# Sequence changes in a minibinder against an HsdR N-terminal domain-containing protein

The target was the type I restriction enzyme HsdR N-terminal domain-containing protein from a Parachlamydiaceae bacterium.

Target sequence: MSLYCPIRNKSVANLPEERVRVHFLNYLITEKGFPKASFVLEQQLSQMPHLNLQEQKIPNRRADIICFGKNIHPEHEFFPLLLIECKAVKLTKRTMNQLMGYNHFLQAYFIAAVNDHEVQFAWFDEVSQQHQFAKEIPAYSALRGAVVSLSVPVPVPDS

Starting binder sequence: MSDEEEFVAALEEAIERLIERIEANKGSNSPARASDIRQLGLLLRLLENPSGDDSYAEIYQRYAQ

The predicted pose of the binder on its target:
Amino acid sequence: MSLYCPIRNKSVANLPEERVRVHFLNYLITEKGFPKASFVLEQQLSQMPHLNLQEQKIPNRRADIICFGKNIHPEHEFFPLLLIECKAVKLTKRTMNQLMGYNHFLQAYFIAAVNDHEVQFAWFDEVSQQHQFAKEIPAYSALRGAVVSLSVPVPVPDS
Amino acid sequence: MSDEEEFVAALEEAIERLIERIEANKGSNSPARASDIRQLGLLLRLLENPSGDDSYAEIYQRYAQ
């Protein structure tokens, strides 16, 4: 039985990680109000236009899912709001640590890891100076609202 | 207008501005033009996914190496 991907608008192979991805994308779109047009899948990090490629050693890595926000960043009309990693296996501390490492380069405001059983949602809280964690992703409007209402510093790569 | 329609409209307007700027700088090899072409590629991918319209990939190929 094949799966239908709501972002690619076509059937995809019915593999374990693809099932997690398709299920979670449908959930975000239908239950959390995420615009379909806000997602890019399997995006090479080195091709993100907001990154200064000559001043960074960006890993040769594809981001699983990136959700963009419109007008959430002072310098970029479209900017990564949420970085998502889909796994067919259990989520571990290593999973989240690796995702935080990739987000050091991408600079999305929020990150999440997801599998068949749970979501681990995280962000860096400027007040506590620590990452905060939750087991559910808020609605798209709430994520946008949190970023727009804060004086979030412009992410600056190593300089 | 729905959130989806508003997001799509913003993508379309930004793409239009990018294409105009890229065309206005035809023949330049500046880093700014290269950055605009990369941004065009990203925005076209965002728009192509929900539409399923492969013509956006063709637009990108006109400017990419």

All structures and all shifts in binding described here came from computation, and none was measured.

## 1. Leu42→Phe

Leu42, in helix 2 of the binder, lay against target Pro49 and Phe68. Once Leu42→Phe was in the sequence, predicted affinity was lower. The variant could not be placed reliably on the target, so its contacts were unknown. Both side chains are hydrophobic, which suggested that the size or flat shape of the ring suited this site poorly. The starting design remained the running best.

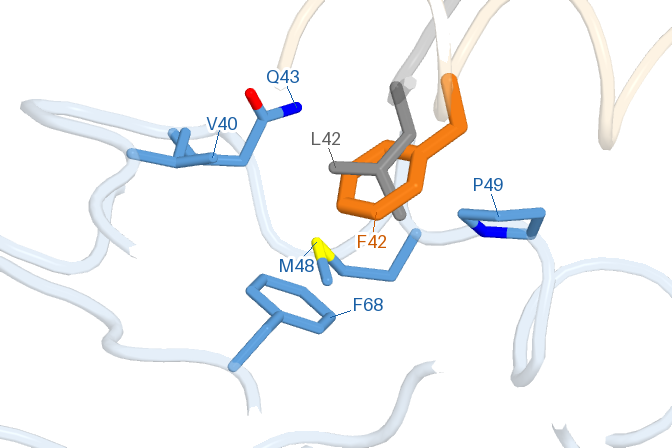
Binder Leu42→Phe near target Val40, Gln43, Met48, Pro49 and Phe68, with the old side chain gray, the new one orange and target residues blue. In every panel, a dashed line is a polar contact in that particular model; the discussion ignores those that don't recur across predictions.

## 2. Ala10→Leu/Asn49→Ile

Binder Ala10, in helix 1, touched target Phe78. Binder Asn49, in helix 2, touched target Ile7 and hydrogen-bonded to the backbone of target Phe39, while its own backbone bonded to target Asn9. Relative to the running best, the pair made the modelled interaction much weaker and was dropped. No dependable complex emerged. Lost side-chain hydrogen bonding at position 49 or crowding at position 10 could have been responsible.

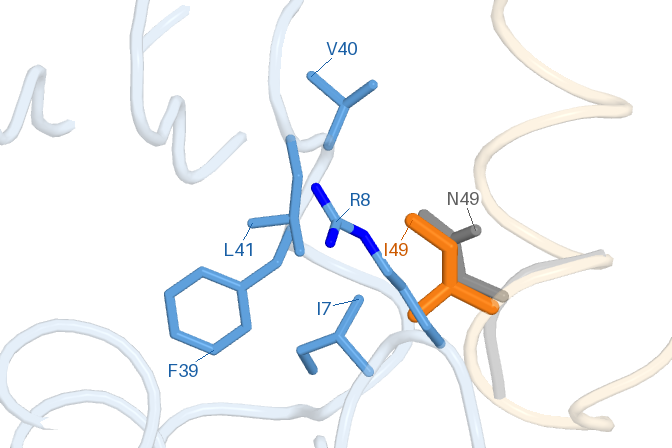
Binder Asn49→Ile, overlaid on the earlier design's pose, near target Ile7, Arg8 and Phe39.

## 3. Leu46→Ala

Leu46, in binder helix 2, nestled among target Ser38, Phe39, Val40 and Phe68. With Leu46→Ala, predicted binding moved downward, and leucine was retained. The variant's position on the target was uncertain, but a lone methyl group probably left this largely hydrophobic site underfilled.

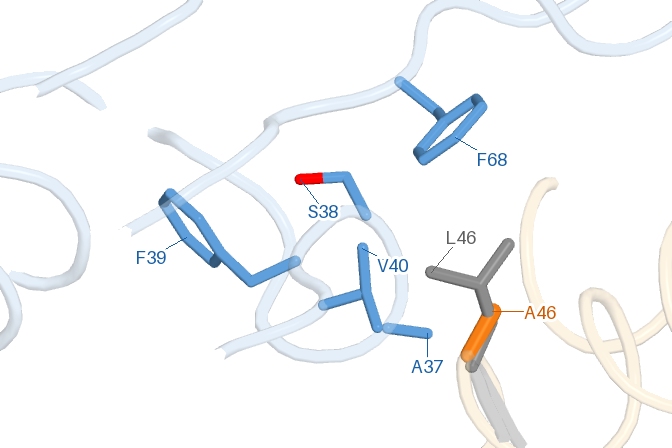
Binder Leu46→Ala, overlaid on the earlier design's pose, near target Ser38, Phe39, Val40 and Phe68.

## 4. Asp3→Glu

Asp3, near the start of binder helix 1, had no consistent contact with the target. Once glutamate took its place, predicted affinity was higher. Glu3 rested against target Pro35 and Tyr140. Since the charge was the same, the extra methylene group probably supplied the reach that aspartate lacked. This design became the running best.

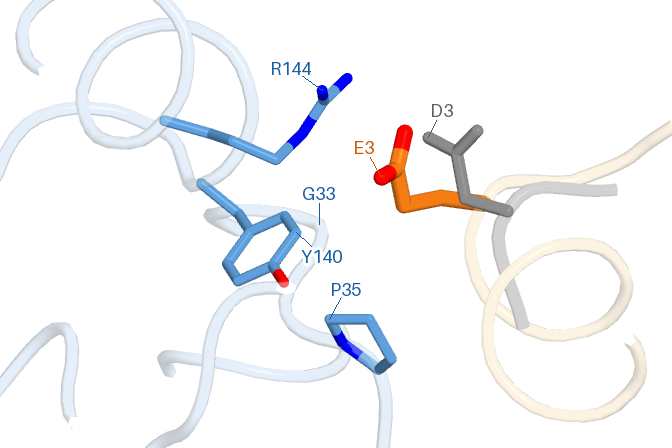
Binder Asp3→Glu near target Gly33, Pro35, Tyr140 and Arg144.

## 5. Glu6→Tyr/Leu46→Val

Binder Glu6, in helix 1, only grazed target Lys70, whereas binder Leu46 sat against target Ser38, Phe39, Val40 and Phe68. Compared with the running best, these changes made the computed interaction much weaker, and neither was kept. The new contacts could not be established. Valine, like alanine, may have been too short for position 46, although removing a negative charge near target Lys70 could also have mattered.

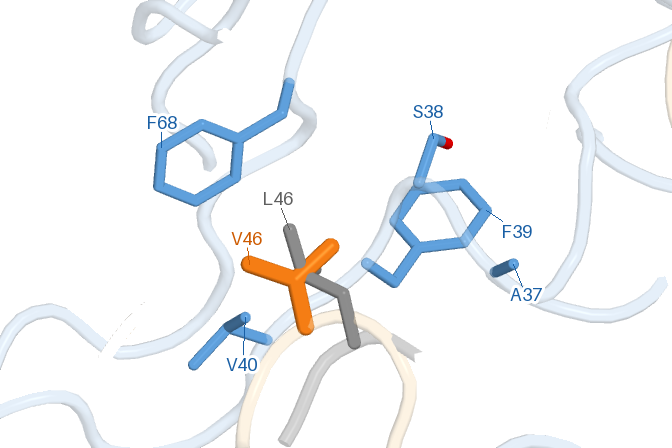
Binder Leu46→Val near target Ser38, Phe39, Val40 and Phe68.

## 6. Glu4→Gln/Phe7→Leu/Leu42→Gln

In binder helix 1, Glu4 touched target Pro35 and Lys36 and hydrogen-bonded to the target backbone at Lys36 and Ala37. Binder Phe7 spanned target Pro35, Ala37, Ser38, Phe68, Gly69, Lys70 and Phe78, and binder Leu42 met target Pro49 and Phe68. The predicted direction of binding was steeply downward, and the design was set aside.

No reliable arrangement was obtained. Plausible causes included a weaker hydrogen-bond acceptor at position 4, a poorer fit at position 7 and a polar amide facing nonpolar rings at position 42.

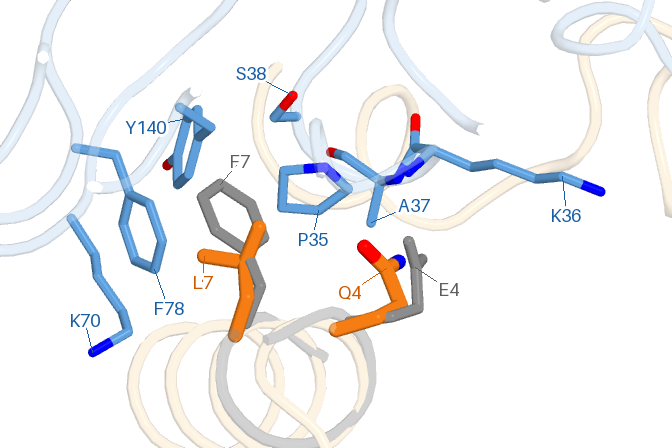
Binder Glu4→Gln/Phe7→Leu, overlaid on the earlier design's pose, near target Pro35, Lys36, Ala37 and Phe78.

## 7. Phe7→Met/Ser35→Arg

Binder Phe7 covered the broad patch that included target Pro35, Phe68 and Phe78, while Ser35, in binder helix 2, had no regular partner. With both changes in the sequence, expected affinity was higher, and the design became the running best.

Met7 touched target Ala37, Ser38, Lys70 and Phe78, and Arg35 brushed target Pro49 and Asn52. Binder Glu6 gained a salt bridge to target Lys70, and binder Ala14 reached target Phe78. Binder Arg38 and Pro50 lost touch with target Asn52 and Ala37, respectively. Flexible methionine may have let helix 1 settle more favorably, but neither change was tested alone.

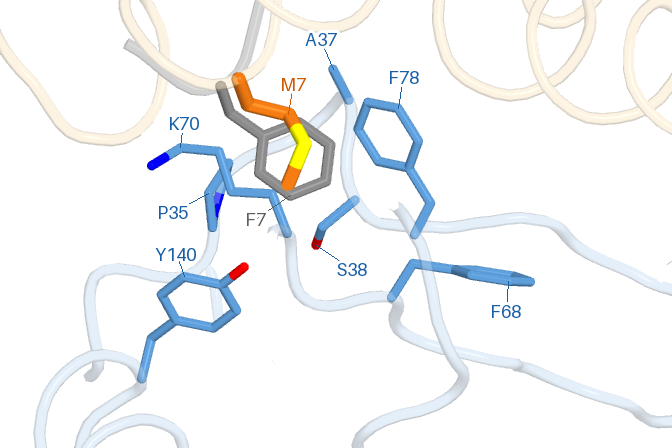
Binder Phe7→Met near target Ala37, Ser38, Phe68, Lys70 and Phe78.

## 8. Glu6→Gln/Leu43→Phe/Arg45→His

Binder Glu6 formed a salt bridge with target Lys70. In binder helix 2, Leu43 touched target Phe78 and Arg45 hydrogen-bonded to target Gln43. Relative to the running best, the changes made the predicted interaction much weaker and were discarded. The complex was too uncertain to interpret. Glutamine cannot form the salt bridge, phenylalanine might have crowded target Phe78, and histidine might have fallen short of target Gln43.

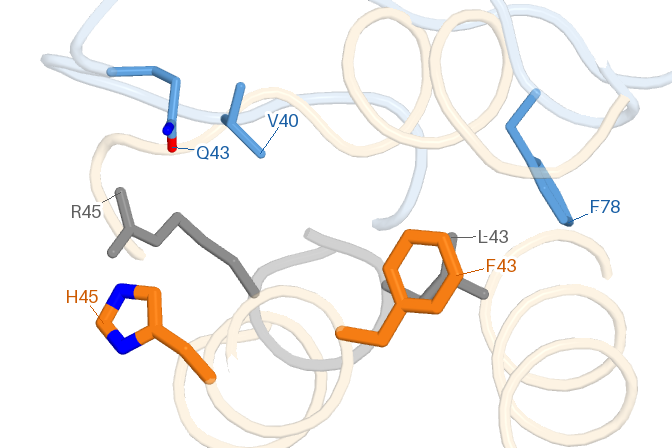
Binder Leu43→Phe/Arg45→His, overlaid on the earlier design's pose, near target Val40, Gln43 and Phe78.

## 9. Asn49→Ala/Pro50→Gly

At the end of binder helix 2, Asn49 now touched target Ile7 and hydrogen-bonded to its backbone, while Pro50 had no lasting contact. Computed binding shifted upward, and both changes were carried forward.

The backbones of binder Ala49 and Glu48 hydrogen-bonded to target Asn9. Binder Gly50 skimmed target Lys36 and Ala37, and binder Leu42 gained contact with target Val40. Replacing rigid proline may have freed the helix end to present its backbone, although alanine's share could not be separated.

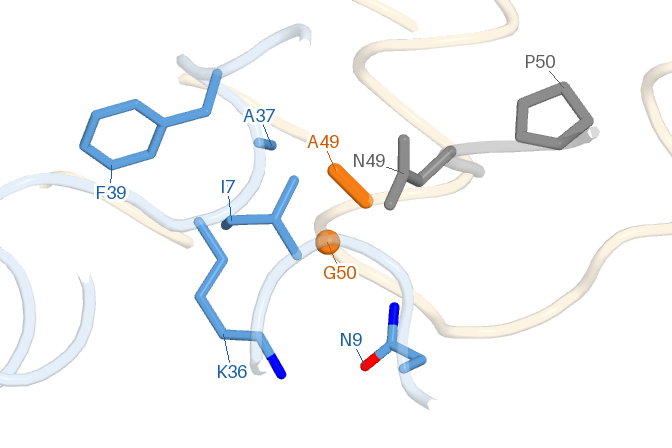
Binder Asn49→Ala/Pro50→Gly, with the old binder overlaid on the new pose, near target Ile7, Asn9, Lys36 and Ala37.

## 10. Leu11→Phe/Leu42→Tyr

Binder Leu11, in helix 1, leaned on target Phe78, and binder Leu42 on target Val40, Pro49 and Phe68. Once both aromatic residues were present, predicted affinity was much lower, so the leucines stayed. No trustworthy binding geometry resulted. The outcome was consistent with design 1 in suggesting that position 42 accommodated rings poorly, though Phe11 may have contributed.

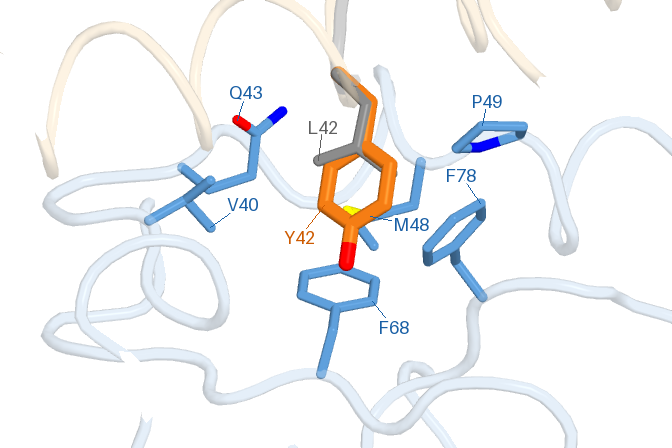
Binder Leu42→Tyr, overlaid on the earlier design's pose, near target Val40, Pro49 and Phe68.

## 11. Glu3→Gln/Glu4→Ile/Arg17→Asn

In binder helix 1, Glu3 touched target Tyr140 and formed a salt bridge with target Arg144. Binder Glu4 bonded to the target backbone at Lys36 and Ala37, and binder Arg17 paired with target Glu77. Against the running best, the changes made the modelled interaction much weaker and were not adopted. The variant's contacts were unresolved, but the neutral replacements could form neither salt bridge, and the isoleucine side chain cannot hydrogen-bond. Any of these losses might have counted.

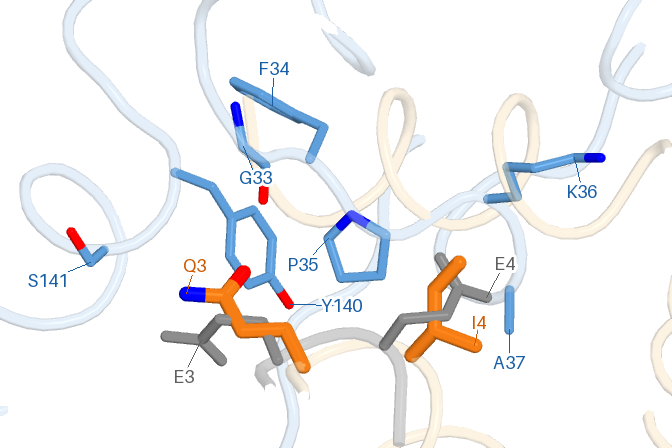
Binder Glu3→Gln/Glu4→Ile, overlaid on the earlier design's pose, near target Pro35, Lys36, Ala37 and Tyr140.

## 12. Leu11→Thr/Gly52→Gln

Binder Leu11 touched target Phe78, and Gly52, in a binder loop, made glancing contact with target Asn9. Predicted binding turned sharply downward, leaving the running best in place. Thr11 still met target Phe78 and Gln52 lay against target Asn9, but binder Ala10 lost its contact with target Phe78. Smaller, more polar threonine may have covered that ring less well, or the loop may have needed glycine's flexibility.

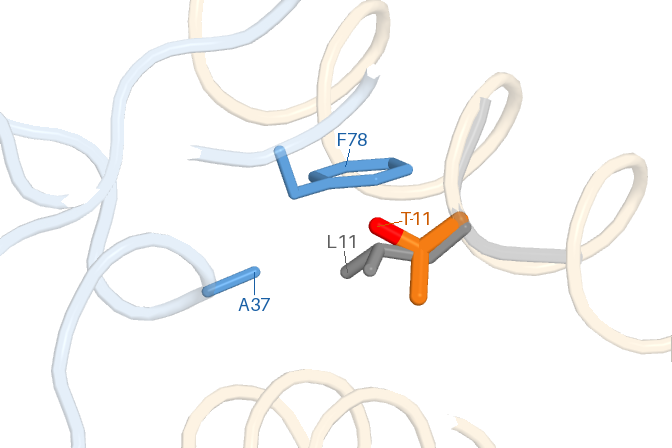
Binder Leu11→Thr near target Ala37 and Phe78.

## 13. Glu3→Leu/Ala49→Glu

Binder Glu3 engaged target Tyr140 and Arg144, and the backbone of binder Ala49 bonded to target Asn9. Once the pair was introduced, computed affinity was much lower, and it was not retained.

Leu3 touched target Pro35 and Tyr140 without a salt bridge, while Glu49 kept the backbone bond and reached target Ile7. Binder Met7, Ala14 and Leu46 lost contact with target Ser38, Phe78 and Ala37, respectively. The new peripheral contacts may thus have come at the expense of central packing.

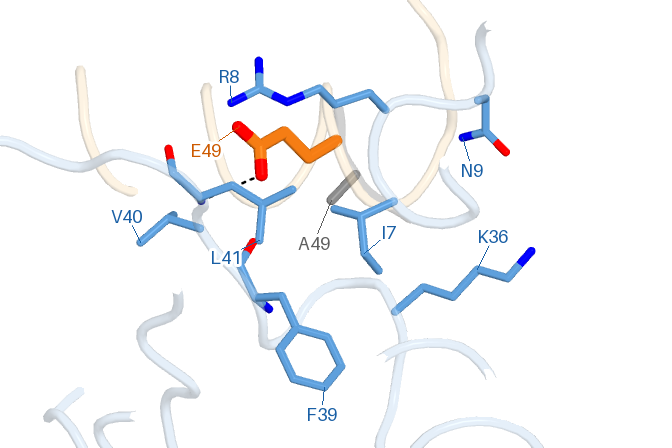
Binder Ala49→Glu near target Ile7, Arg8, Asn9 and Phe39.

## 14. Glu3→Asp/Met7→Glu

Binder Glu3 reached target Tyr140 and Arg144, and binder Met7 lay across target Ala37, Ser38, Lys70 and Phe78. Relative to the running best, the changes made the expected interaction much weaker and were dropped.

Asp3 again lacked a consistent partner, and Glu7 touched only target Pro35. Binder Ala10 and Arg45 parted from target Phe78 and Val40, respectively, although binder Arg38 gained contacts with target Pro49 and the Met48 backbone. Shorter reach at position 3 and a charge in the largely nonpolar site at position 7 were both likely liabilities.

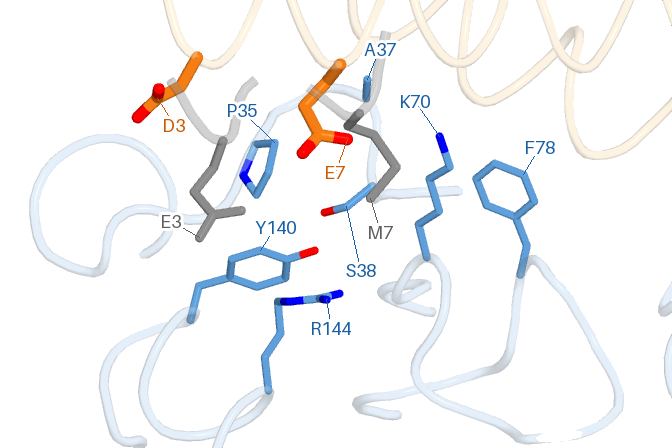
Binder Glu3→Asp/Met7→Glu near target Pro35, Lys70, Phe78, Tyr140 and Arg144.

## 15. Ile15→Val/Leu18→Thr/Glu48→Ile

Ile15 and Leu18, in binder helix 1, made no persistent target contact, and Glu48, in binder helix 2, bonded through its backbone to target Asn9. The direction of predicted binding was upward, and the design became the running best.

Val15 and Thr18 stayed off the interface, and Ile48 kept the backbone bond. Binder Arg38 gained contact with target Pro49, while binder Leu42 lost contact with target Val40. These small differences did not explain the gain.

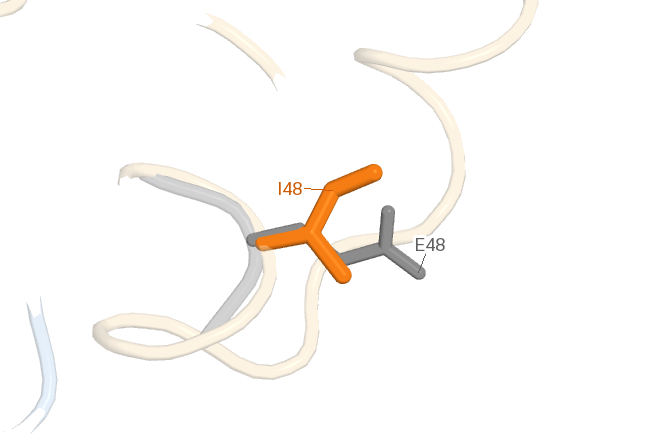
Binder Glu48→Ile, with no target residue near enough to be drawn.

## 16. Met7→Phe/Leu42→Ile/Gly50→Trp

Binder Met7 touched target Pro35, Ala37, Ser38, Lys70 and Phe78. Binder Leu42 met target Pro49 and Phe68, and binder Gly50 grazed target Lys36 and Ala37. With these changes in place, modelled affinity was much lower, and none was kept.

Phe7 added a contact with target Phe68, Ile42 exchanged target Pro49 for Gln43, and Trp50 rested on target Ala37. Branching near the backbone at position 42, or added bulk at position 7 or 50, may have strained the fit despite the new contacts.

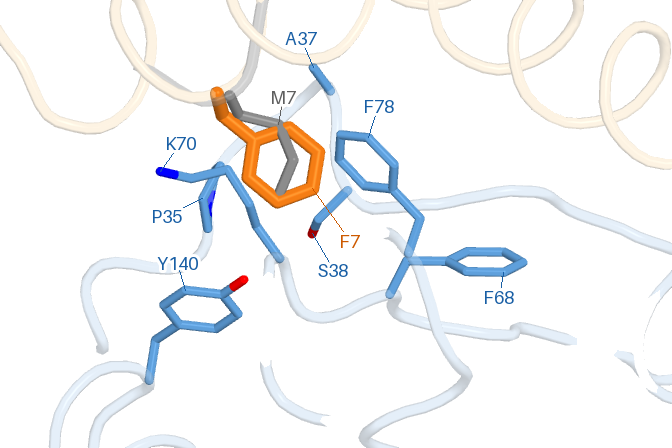
Binder Met7→Phe near target Pro35, Ala37, Phe68, Lys70 and Phe78.

## 17. Leu46→Arg

Binder Leu46 filled the site formed by target Ala37, Ser38, Phe39, Val40 and Phe68. Compared with the running best, arginine made the predicted interaction weaker, and leucine stayed.

Arg46 hydrogen-bonded to the backbone of target Ala37 and touched target Val40, Phe68 and Phe78. Binder Leu42 traded target Phe68 for Val40, Gln43 and Met48, and binder Arg38 lost target Pro49 and Leu53. The hydrogen bond probably did not repay the cost of placing a long, charged side chain among hydrophobic ones.

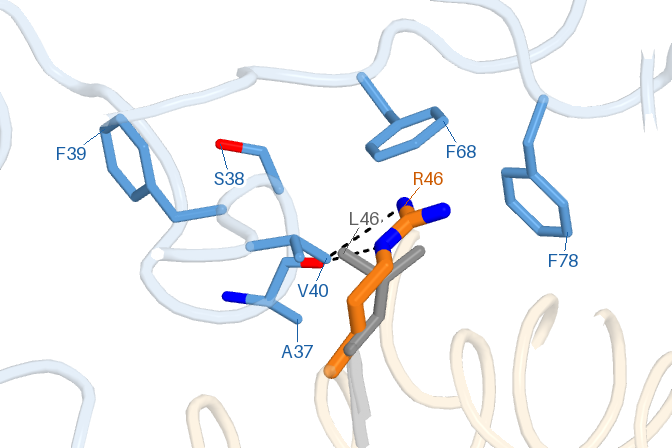
Binder Leu46→Arg near target Ala37, Val40, Phe68 and Phe78.

## 18. Asn25→Ser/Tyr63→Phe

Neither Asn25, in binder helix 1, nor Tyr63, in binder helix 3, regularly touched the target. Computed binding showed no clear movement in either direction, and the running best was retained. Ser25 and Phe63 also stayed clear of the target, which probably explained the lack of effect.

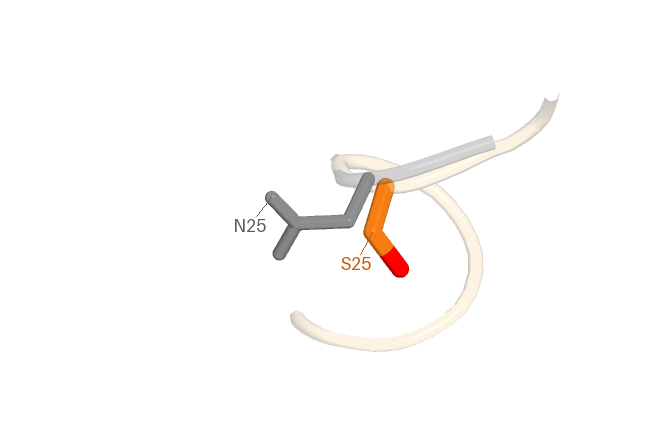
Binder Asn25→Ser, with no target residue close enough to appear.

## Final design and the target's preferences

Design 15 was the best overall, with much stronger predicted binding than the start and a confidently modelled interface. It carried Asp3→Glu/Phe7→Met/Ile15→Val/Leu18→Thr/Ser35→Arg/Glu48→Ile/Asn49→Ala/Pro50→Gly, of which only Asp3→Glu had been tested alone.

Final binder sequence: MSEEEEMVAALEEAVERTIERIEANKGSNSPARARDIRQLGLLLRLLIAGSGDDSYAEIYQRYAQ

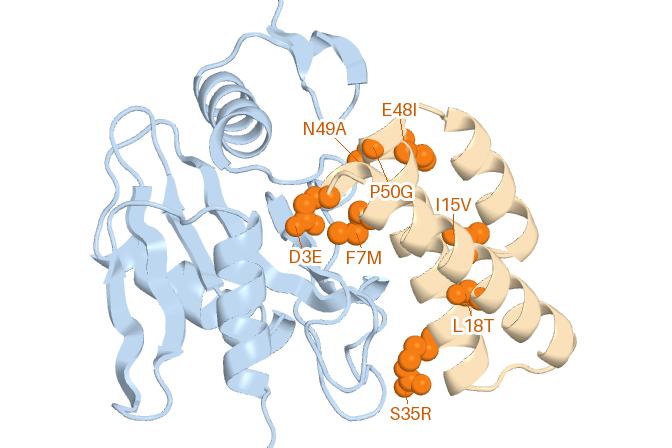
The whole final complex, with the target pale blue, the binder pale orange and side chains that differ from the start as orange spheres.

The predictions favored a nonaromatic hydrophobic center on the binder. Leu42 lay against target Pro49 and Phe68, and Leu46 against target Phe68 and the Ala37 to Val40 segment. Binder Met7, Ala10, Leu11 and Leu43 surrounded target Phe78, although evidence for these positions came only from combined changes.

Around that center, the favored binder had glutamate at position 3, long enough to reach target Tyr140. It retained Glu4 for the target backbone at Lys36 and Ala37, Arg17 for target Glu77, and Arg45 for target Gln43 and the Leu41 backbone. Binder Arg35, Arg38 and Gln39 lined target Pro49. Small residues at binder positions 49 and 50 were favored as a pair, with the backbone at positions 48 and 49 bonding to target Asn9.

The predictions most directly disfavored phenylalanine at binder position 42 and alanine or arginine at position 46. With less certainty, they argued against a charge at position 7, a ring or small polar residue at position 11, and removal of the charged side chains that met the target at the rim.